# Mutating a nanobody against a DUF6471 domain

The target is a DUF6471 domain-containing protein from Pseudomonadota: MVDWYQVAGNVLRAELARQGISYRQLATLLAGIGVSETQRSIANKMSRGSFSFAFFLQCMRALGRMDFRVDLTDIS

The starting nanobody (VHH) is: QVQLVESGGGLVQAGGSLRLSCAASGRTFNLKIMGWFRQAPGKEREFVAAINLIDGSTYYADSVKGRFTISRDNAKNTVYLQMNSLKPEDTAVYYCAANPSVDVGFEKSEYILYWGQGTQVTVSS

In silico complex, binder last:
């Protein structure tokens, strides 16, 4: 059975790893677009994988990913 | 993971010109905006100029418009600040700055992820 919460967390973590951006740095960038998050809250959201799609979009915008694509073919 | 190194600072007479360079290294593929801030003795760090690395748009503080020009060399991840008609009030430490998103308020130093060490510019009267 696929743990979709883990998949969601992994998608966001992979983008952070690709850019080399820490949770603290993500919190700084999110603040810059008017989204208040702490390093600890981000870590909890990533661990649970149950964050809202709105939060995901906020992260992508803060990270400068304007046309993000998710590949679901390998998850099956 | 991004390192910024400034060069080109120095002492110059009022009315003169100086060109600053900032070389970015590391994970530079995600940088979307680069620019310059400056800090005079006893003052807060202030925005000078920025360039959107995606579309080439440039932005200037009112105090430098018409005198300073920001440009880039994308092949080397380097930005330049050409400073003409320099005034004693341009004397400051100039810092290179960069962020991965153009939507994050670049004019406010508190939202800048990456900073250089700074280079001194002194304009004598």
């Amino acid at each position: 059975m696929v743990d979709w919460y883990q998949v969601a967390g992994n998608v966001l973590r992979a983008e952070l790893a690709r850019q080399g951006i820490s949770y603290r740095q993500l919190a700084t960038l999110l603040a810059g677009i008017g989204v208040s998050e702490t390093q600890r809250s981000i870590a909890n959201k990533m661990s649970r994988g149950s964050f809202s799609f709105a939060f995901f979009l906020q992260c992508m915008r803060a990270l400068g990913r304007m046309d993000f694509r998710v590949d679901l073919t390998d998850i099956s | 993971q991004v390192q910024l190194v400034e060069s080109g600072g120095g002492l110059v007479q009022a009315g003169g010109s100086l060109r600053l360079s900032c070389a970015a290294s590391g994970r530079t593929f995600n940088l979307k905006i680069m620019g310059w801030f400056r800090q005079a003795p006893g003052k807060e760090r202030e925005f000078v100029a920025a360039i959107n690395l995606i579309d080439g748009s440039t932005y200037y503080a009112d105090s430098v418009k018409g005198r300073f020009t920001i440009s880039r060399d994308n092949a080397k991840n380097t930005v330049y600040l050409q400073m003409n008609s320099l005034k004693p009030e341009d004397t400051a430490v100039y810092y290179c700055a960069a962020n991965p998103s153009v939507d994050v308020g670049f004019e406010k130093s508190e939202y800048i992820l990456y900073w250089g060490q700074g280079t001194q510019v002194t304009v004598s009267s």

The site spans helical target residues at Ala17 to Gln19, Gln25 to Ile33 and Arg61 to Leu63, plus adjoining loops. The nanobody initially meets it with CDR1 and CDR3. Numbering runs sequentially along each chain, not by an antibody scheme.

All structures and binding outcomes here are computed predictions, not measurements. Each trial mutates the parent, meaning the best design so far, which changes only when a variant beats it.

## 1. Leu113Ala

Variant Leu113Ala has lower predicted affinity than the parent. In CDR3, Leu113 lies against the target's Gln25, Thr28 and Leu29. The mutant has no reliable pose, but alanine is probably too short to cover that helix face.

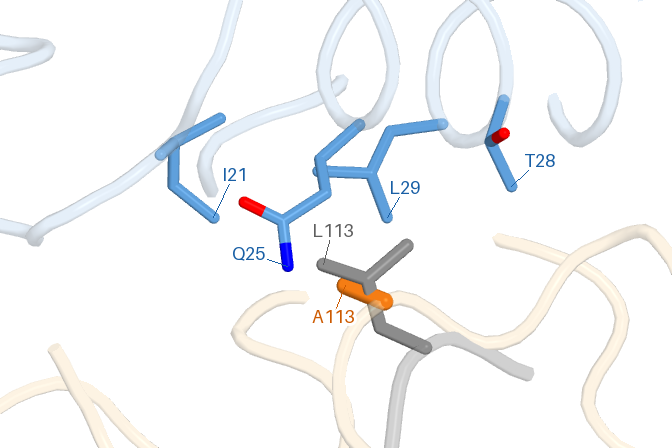
Leu113Ala near Gln25, Thr28 and Leu29, with the old side chain gray, the new one orange and target residues blue. These views use one predicted model apiece and draw its polar contacts as dashes; some don't hold up in repeat predictions, and the text doesn't count them.

## 2. Arg27Met

The Arg27Met mutant should bind about as well as the parent, which stays. This CDR1 arginine hydrogen-bonds to the target's Ala17 backbone and touches Gly20. Methionine trades the bond for packing against Gln19 and Gly20, so the positive charge seems dispensable.

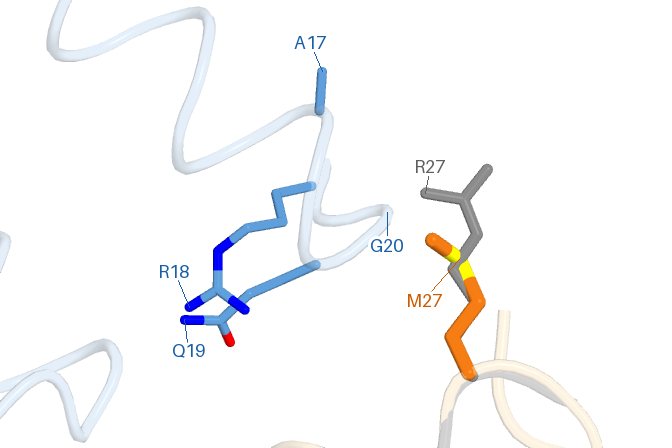
Arg27Met with target residues Ala17 to Gly20.

## 3. Glu110Leu

With Glu110Leu, predicted binding weakens relative to the parent. This CDR3 glutamate only grazes the target's Thr28, and the mutant cannot be placed confidently, so the contacts don't explain the loss.

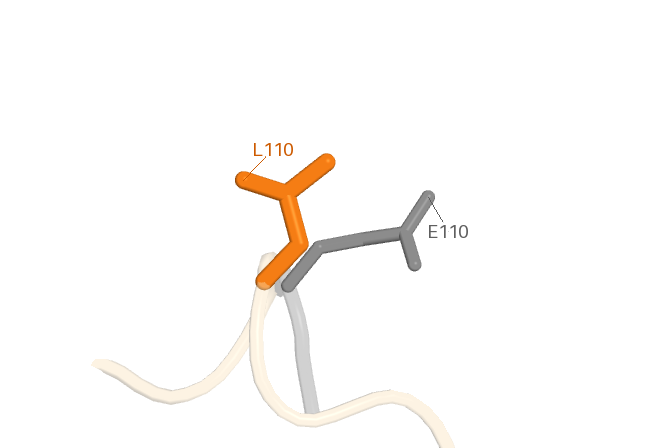
Glu110Leu, with no target residue close enough to draw.

## 4. Ser101Arg

Variant Ser101Arg has much lower predicted affinity. In CDR3, Ser101 hydrogen-bonds to the target's Arg61 backbone and sits against Ala62. No dependable pose emerges for arginine, which likely lacks room where a small serine fits.

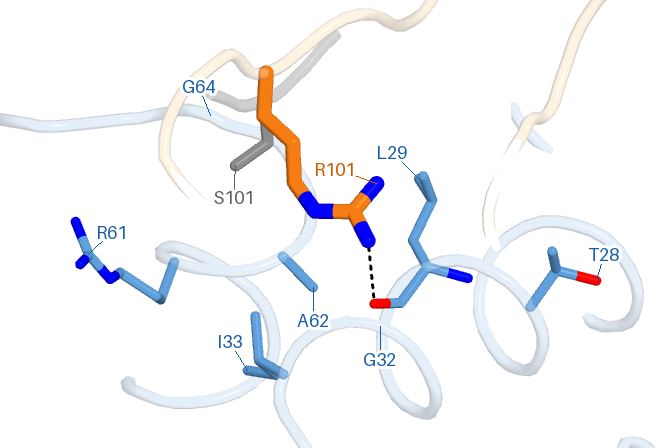
Ser101Arg among target residues including Leu29, Arg61 and Ala62.

## 5. Tyr111Ser

The Tyr111Ser mutant should bind less avidly than the parent. The CDR3 tyrosine rests on the target's Ala31 and Gly32, whose small size leaves room for a flat ring. Serine presumably cannot cover that patch, though its pose is uncertain.

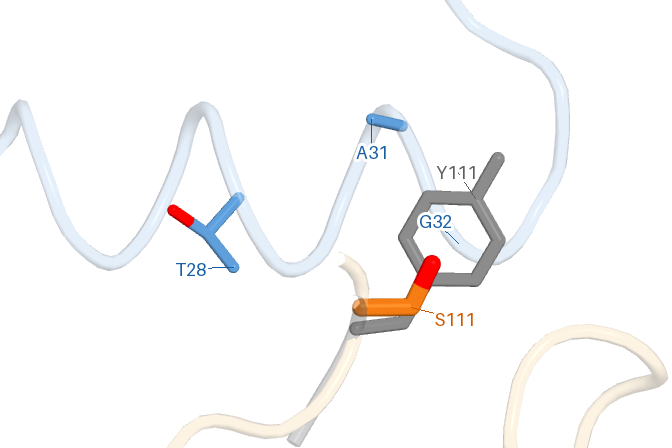
Tyr111Ser beside the target's Thr28, Ala31 and Gly32.

## 6. Phe29Gln + Pro100Tyr

For Phe29Gln + Pro100Tyr, the prediction is sharply weakened binding. In the parent, CDR1's Phe29 leans on the target's Arg18, and CDR3's Pro100 on its Leu29. Losing an aromatic ring or replacing a compact proline could each hurt, and the pair gives no trustworthy pose.

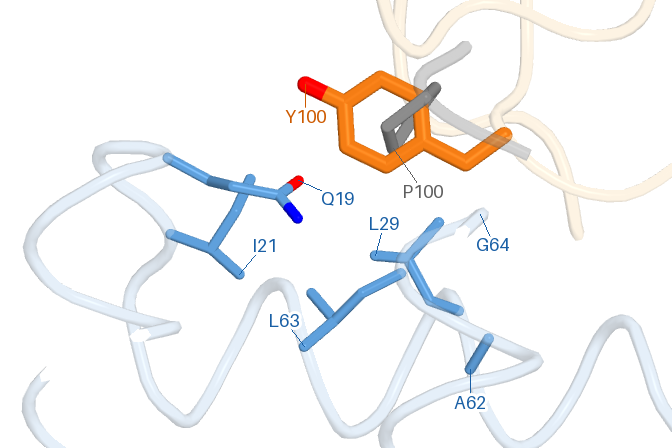
Pro100Tyr near the target's Gln19, Ile21, Leu29 and Ala62.

## 7. Val102Pro

Variant Val102Pro has higher predicted affinity and becomes the parent. Neither side chain holds a steady target contact in this comparison, although the nanobody's Asn30 gains a hydrogen bond to the target's Gln19 backbone. Proline restricts backbone rotation, so it may hold CDR3 in a favorable shape.

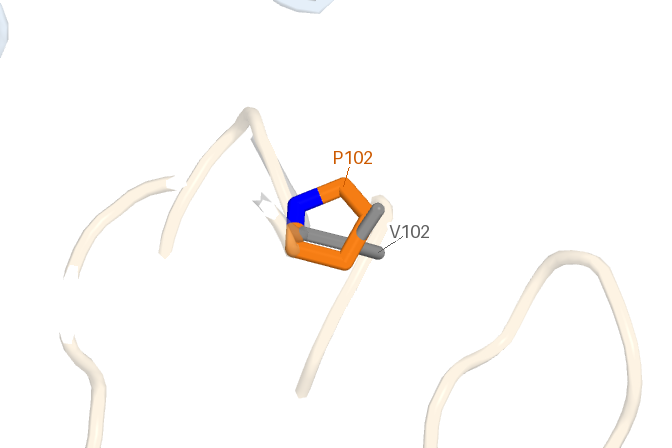
Val102Pro, with no target residue within drawing range.

## 8. Arg27Glu + Asp103Thr

The Arg27Glu + Asp103Thr mutant should bind far less avidly than the new parent. Arg27 now packs against the target's Gln19, while CDR3's Asp103 forms a salt bridge with its Arg61. The mutations reverse one charge and remove the other, leaving no credible pose and no way to divide the blame.

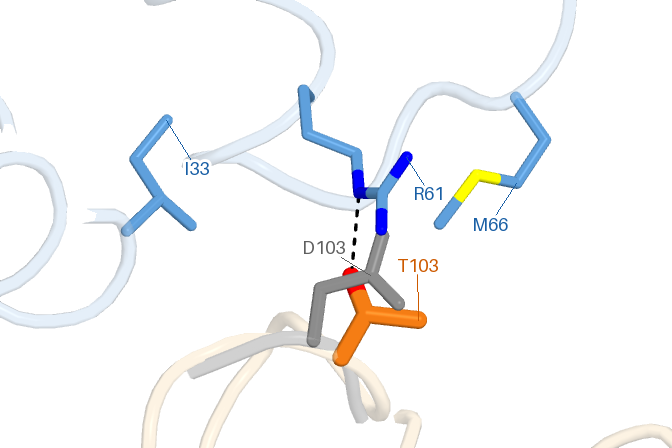
Asp103Thr with the target's Ile33, Arg61 and Met66.

## 9. Asp103Phe

With Asp103Phe, predicted binding improves, and the mutation is carried forward. Phenylalanine gives up the salt bridge but still packs against the target's Arg61 and now reaches Met66. An aromatic ring suits both arginine's long side chain and methionine's thioether, which apparently outweighs the charge pair.

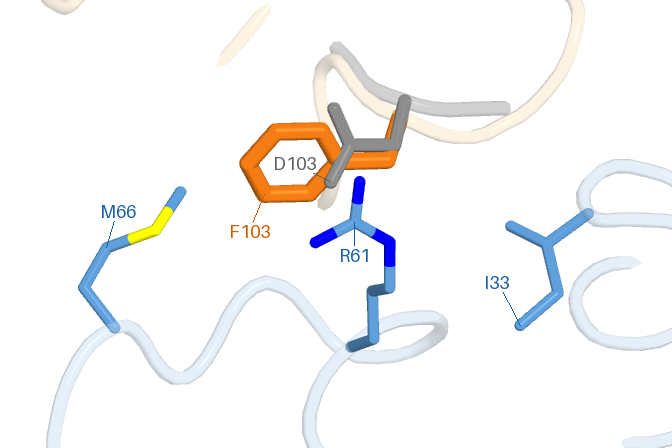
Asp103Phe with the target's Ile33, Arg61 and Met66.

## 10. Val104Leu + Leu113His

Variant Val104Leu + Leu113His falls far below the parent in predicted affinity. CDR3's Val104 nestles against the target's Leu29, Gly32 and Ala62, while Leu113 covers Ile21, Gln25, Thr28 and Leu29. Extra bulk at 104 or polarity at 113 could spoil this largely nonpolar fit, but the mutant's pose is unresolved.

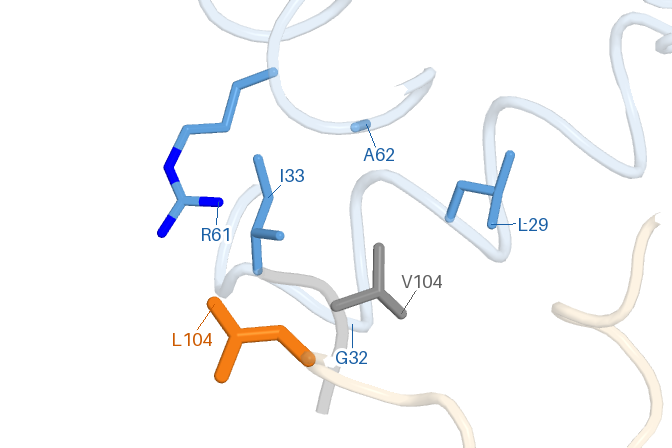
Val104Leu near the target's Leu29, Gly32 and Ala62.

## 11. Tyr111Gln

The Tyr111Gln mutant should bind much less avidly. Glutamine keeps no steady hold on the target's Ala31 and Gly32, and the backbone hydrogen bond between the nanobody's Gly105 and Gly32 disappears. The ring may therefore also brace the neighboring stretch of CDR3.

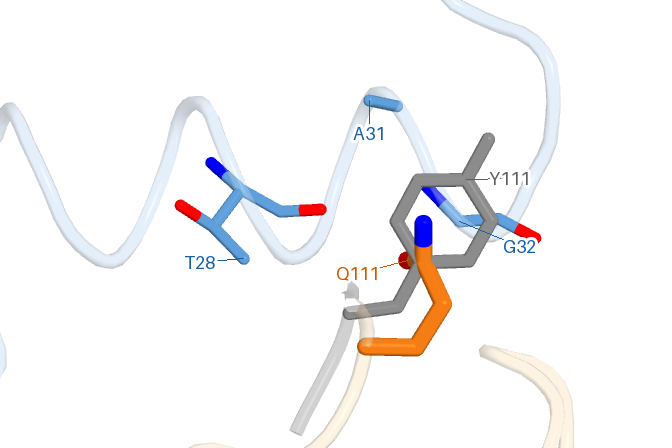
Tyr111Gln beside the target's Thr28, Ala31 and Gly32.

## 12. Val104Lys

With Val104Lys, predicted binding weakens greatly. Lysine loses valine's contacts with the target's Leu29, Gly32 and Ala62. The nanobody's Phe103 exchanges Met66 for Ile33, its Ile54 also leaves Met66, and its Gly105 loses the backbone bond. A long, charged side chain seems unable to occupy this nonpolar spot, shifting the interface.

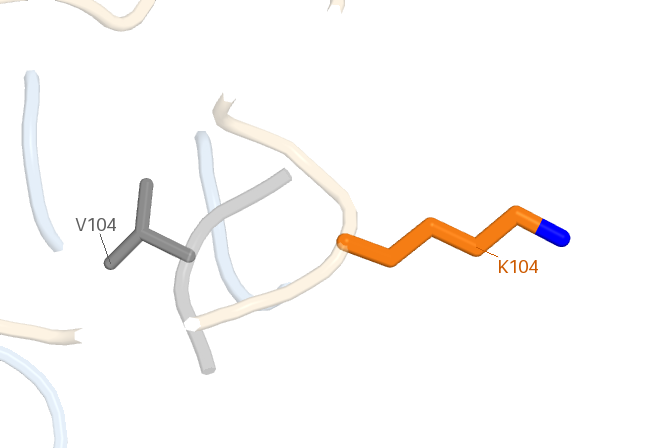
Val104Lys, with the old binder laid onto the new pose and no target residue close enough to draw.

## 13. Pro100Arg

Variant Pro100Arg has far lower predicted affinity. Arginine abandons proline's contact with the target's Leu29, instead packing on Gln19 and Ile21 and hydrogen-bonding to the Gln19 backbone. The nanobody's Asn30 gains a bond to Gln19, but its Arg27 loses one to the Arg18 backbone and its Leu113 leaves Ile21. The new bonds apparently cannot replace the compact nonpolar fit.

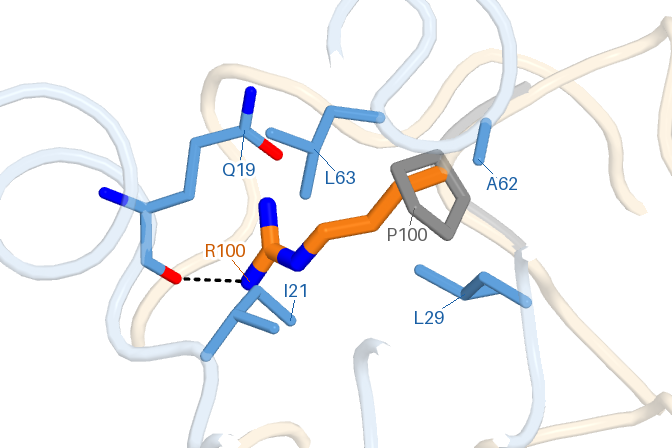
Pro100Arg near the target's Gln19, Ile21 and Leu29.

## 14. Tyr111Arg

The Tyr111Arg mutant should bind far more weakly than the parent. Arginine still touches the target's Gly32 but misses Ala31. With serine and glutamine also faring worse, this patch appears to need the broad ring rather than length or polarity.

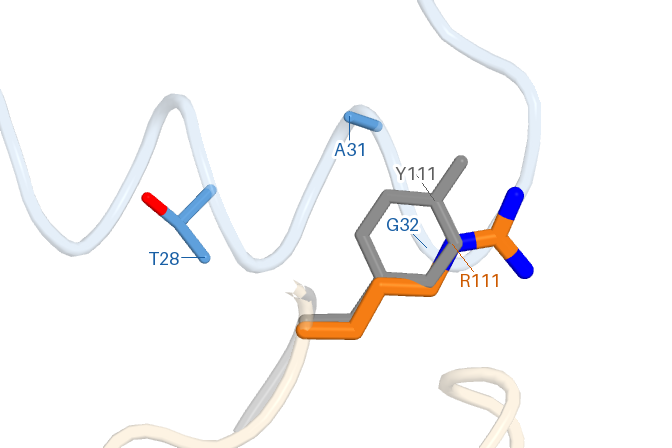
Tyr111Arg beside the target's Thr28, Ala31 and Gly32.

## 15. Ser101Asp

For Ser101Asp, predicted binding drops steeply, with no convincing pose. Aspartate lacks the hydroxyl that can donate a hydrogen bond to the target's Arg61 backbone, and it would put a charge against Ala62. Since both charges fare badly here, small and neutral looks like the requirement.

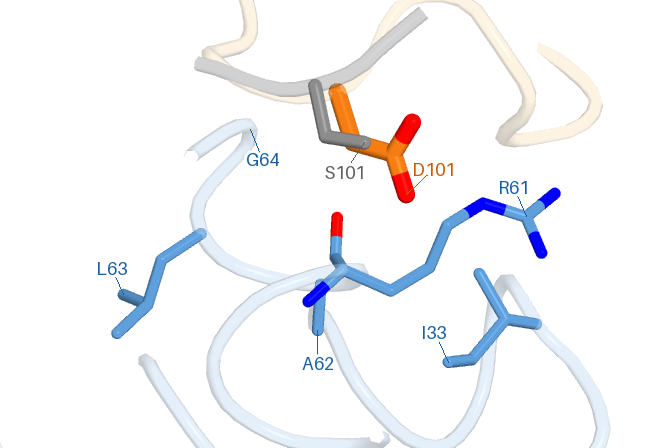
Ser101Asp near the target's Arg61, Ala62 and Gly64.

## 16. Phe103Leu

Variant Phe103Leu has much lower predicted affinity. Leucine keeps the contact with the target's Arg61 but loses Met66. Hydrophobicity alone seems insufficient without the ring's reach and flat face.

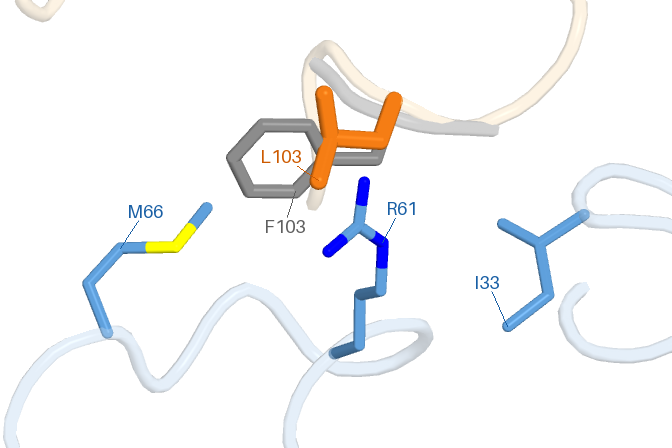
Phe103Leu with the target's Ile33, Arg61 and Met66.

## 17. Ile54Asp + Tyr114Ile

The Ile54Asp + Tyr114Ile mutant should bind less avidly. CDR2's Ile54 touches the target's Met66, and CDR3's Tyr114 brushes Gln19 and Ile21. Neither replacement makes steady contact, and the nanobody's Arg27 and Leu113 lose Gln19 and Ile21, respectively. Either mutation could be loosening the edge of the interface.

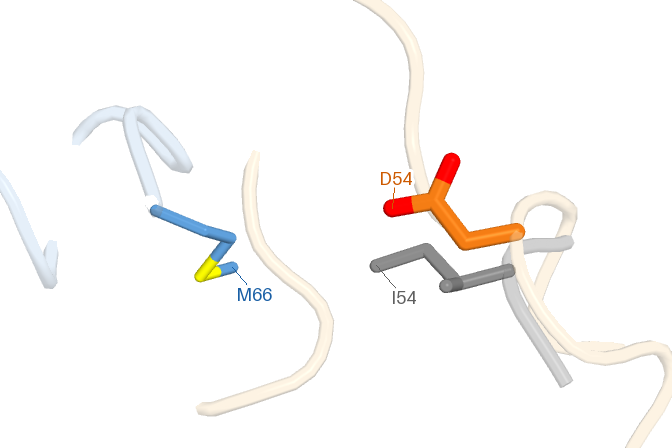
Ile54Asp near the target's Met66.

## 18. Lys32Gln + Gly105His

With Lys32Gln + Gly105His, predicted binding improves, and both mutations are kept. CDR1's Lys32 hardly reaches the target's Gly64, whereas glutamine packs against it and hydrogen-bonds to its backbone. His105 preserves glycine's backbone bond to the target's Gly32, while the nanobody's Ile54 loses Met66. The glutamine bond is a plausible source of the gain, but neither mutation is tested alone.

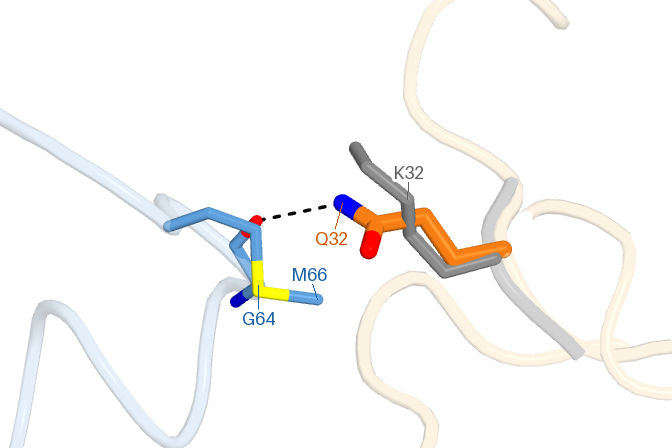
Lys32Gln beside the target's Gly64 and Met66.

## 19. Asn30Trp

Variant Asn30Trp has predicted affinity similar to the parent's and is not kept. In CDR1, Asn30 packs against and hydrogen-bonds to the target's Gln19. Tryptophan bonds to the Arg18 backbone instead and lies against both residues, apparently an even trade.

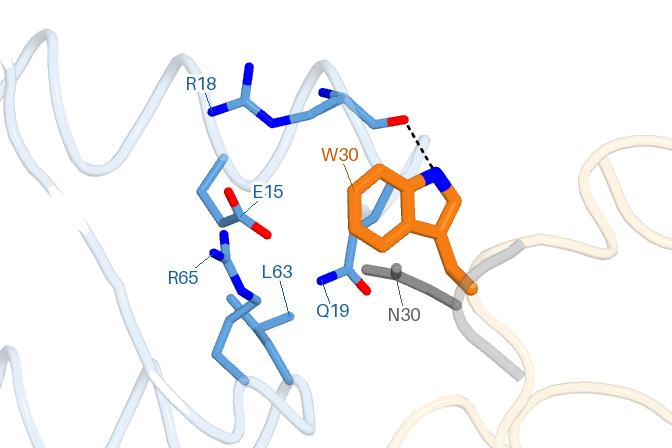
Asn30Trp near the target's Glu15, Arg18 and Gln19.

## The best design

The best design carries Lys32Gln + Val102Pro + Asp103Phe + Gly105His. It is predicted to bind far better than the starting nanobody, with a confidently modelled interface in which Pro102 also touches the target's Met66.

Its sequence is: QVQLVESGGGLVQAGGSLRLSCAASGRTFNLQIMGWFRQAPGKEREFVAAINLIDGSTYYADSVKGRFTISRDNAKNTVYLQMNSLKPEDTAVYYCAANPSPFVHFEKSEYILYWGQGTQVTVSS

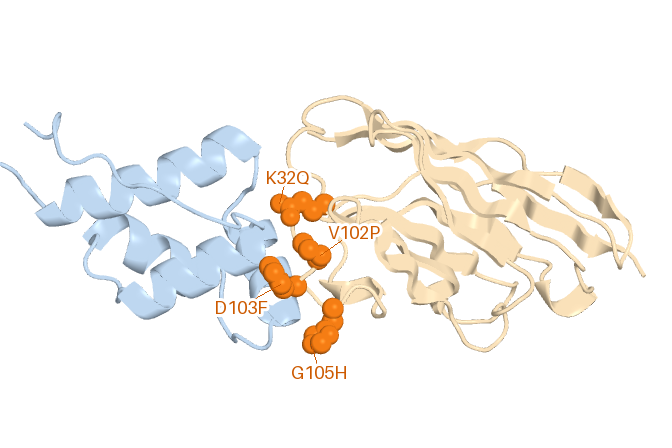
The final complex, with the target pale blue, the binder pale orange and side chains that differ from the start as orange spheres.

## What this target wants

The predictions favor a close-fitting, largely nonpolar CDR3. The nanobody's Pro100, Val104 and Leu113 gather around the target's Leu29. Aromatic rings are preferred at 111, over the target's Ala31 and Gly32, and at 103, against its Arg61 and Met66. Proline at 102 probably supports the loop's shape.

The favored polar contacts mostly go to the target's backbone: a small, neutral Ser101 to Arg61, the main chain at 105 to Gly32, and Gln32 to Gly64, though that glutamine is assessed only together with His105. CDR1 has some latitude, accepting methionine at 27 or tryptophan at 30 without predicted gain.

The predictions argue against charged side chains at 100, 101, 104 and 111, shortening Leu113, replacing either CDR3 ring at 103 or 111 with a nonaromatic residue, and putting leucine in place of Glu110.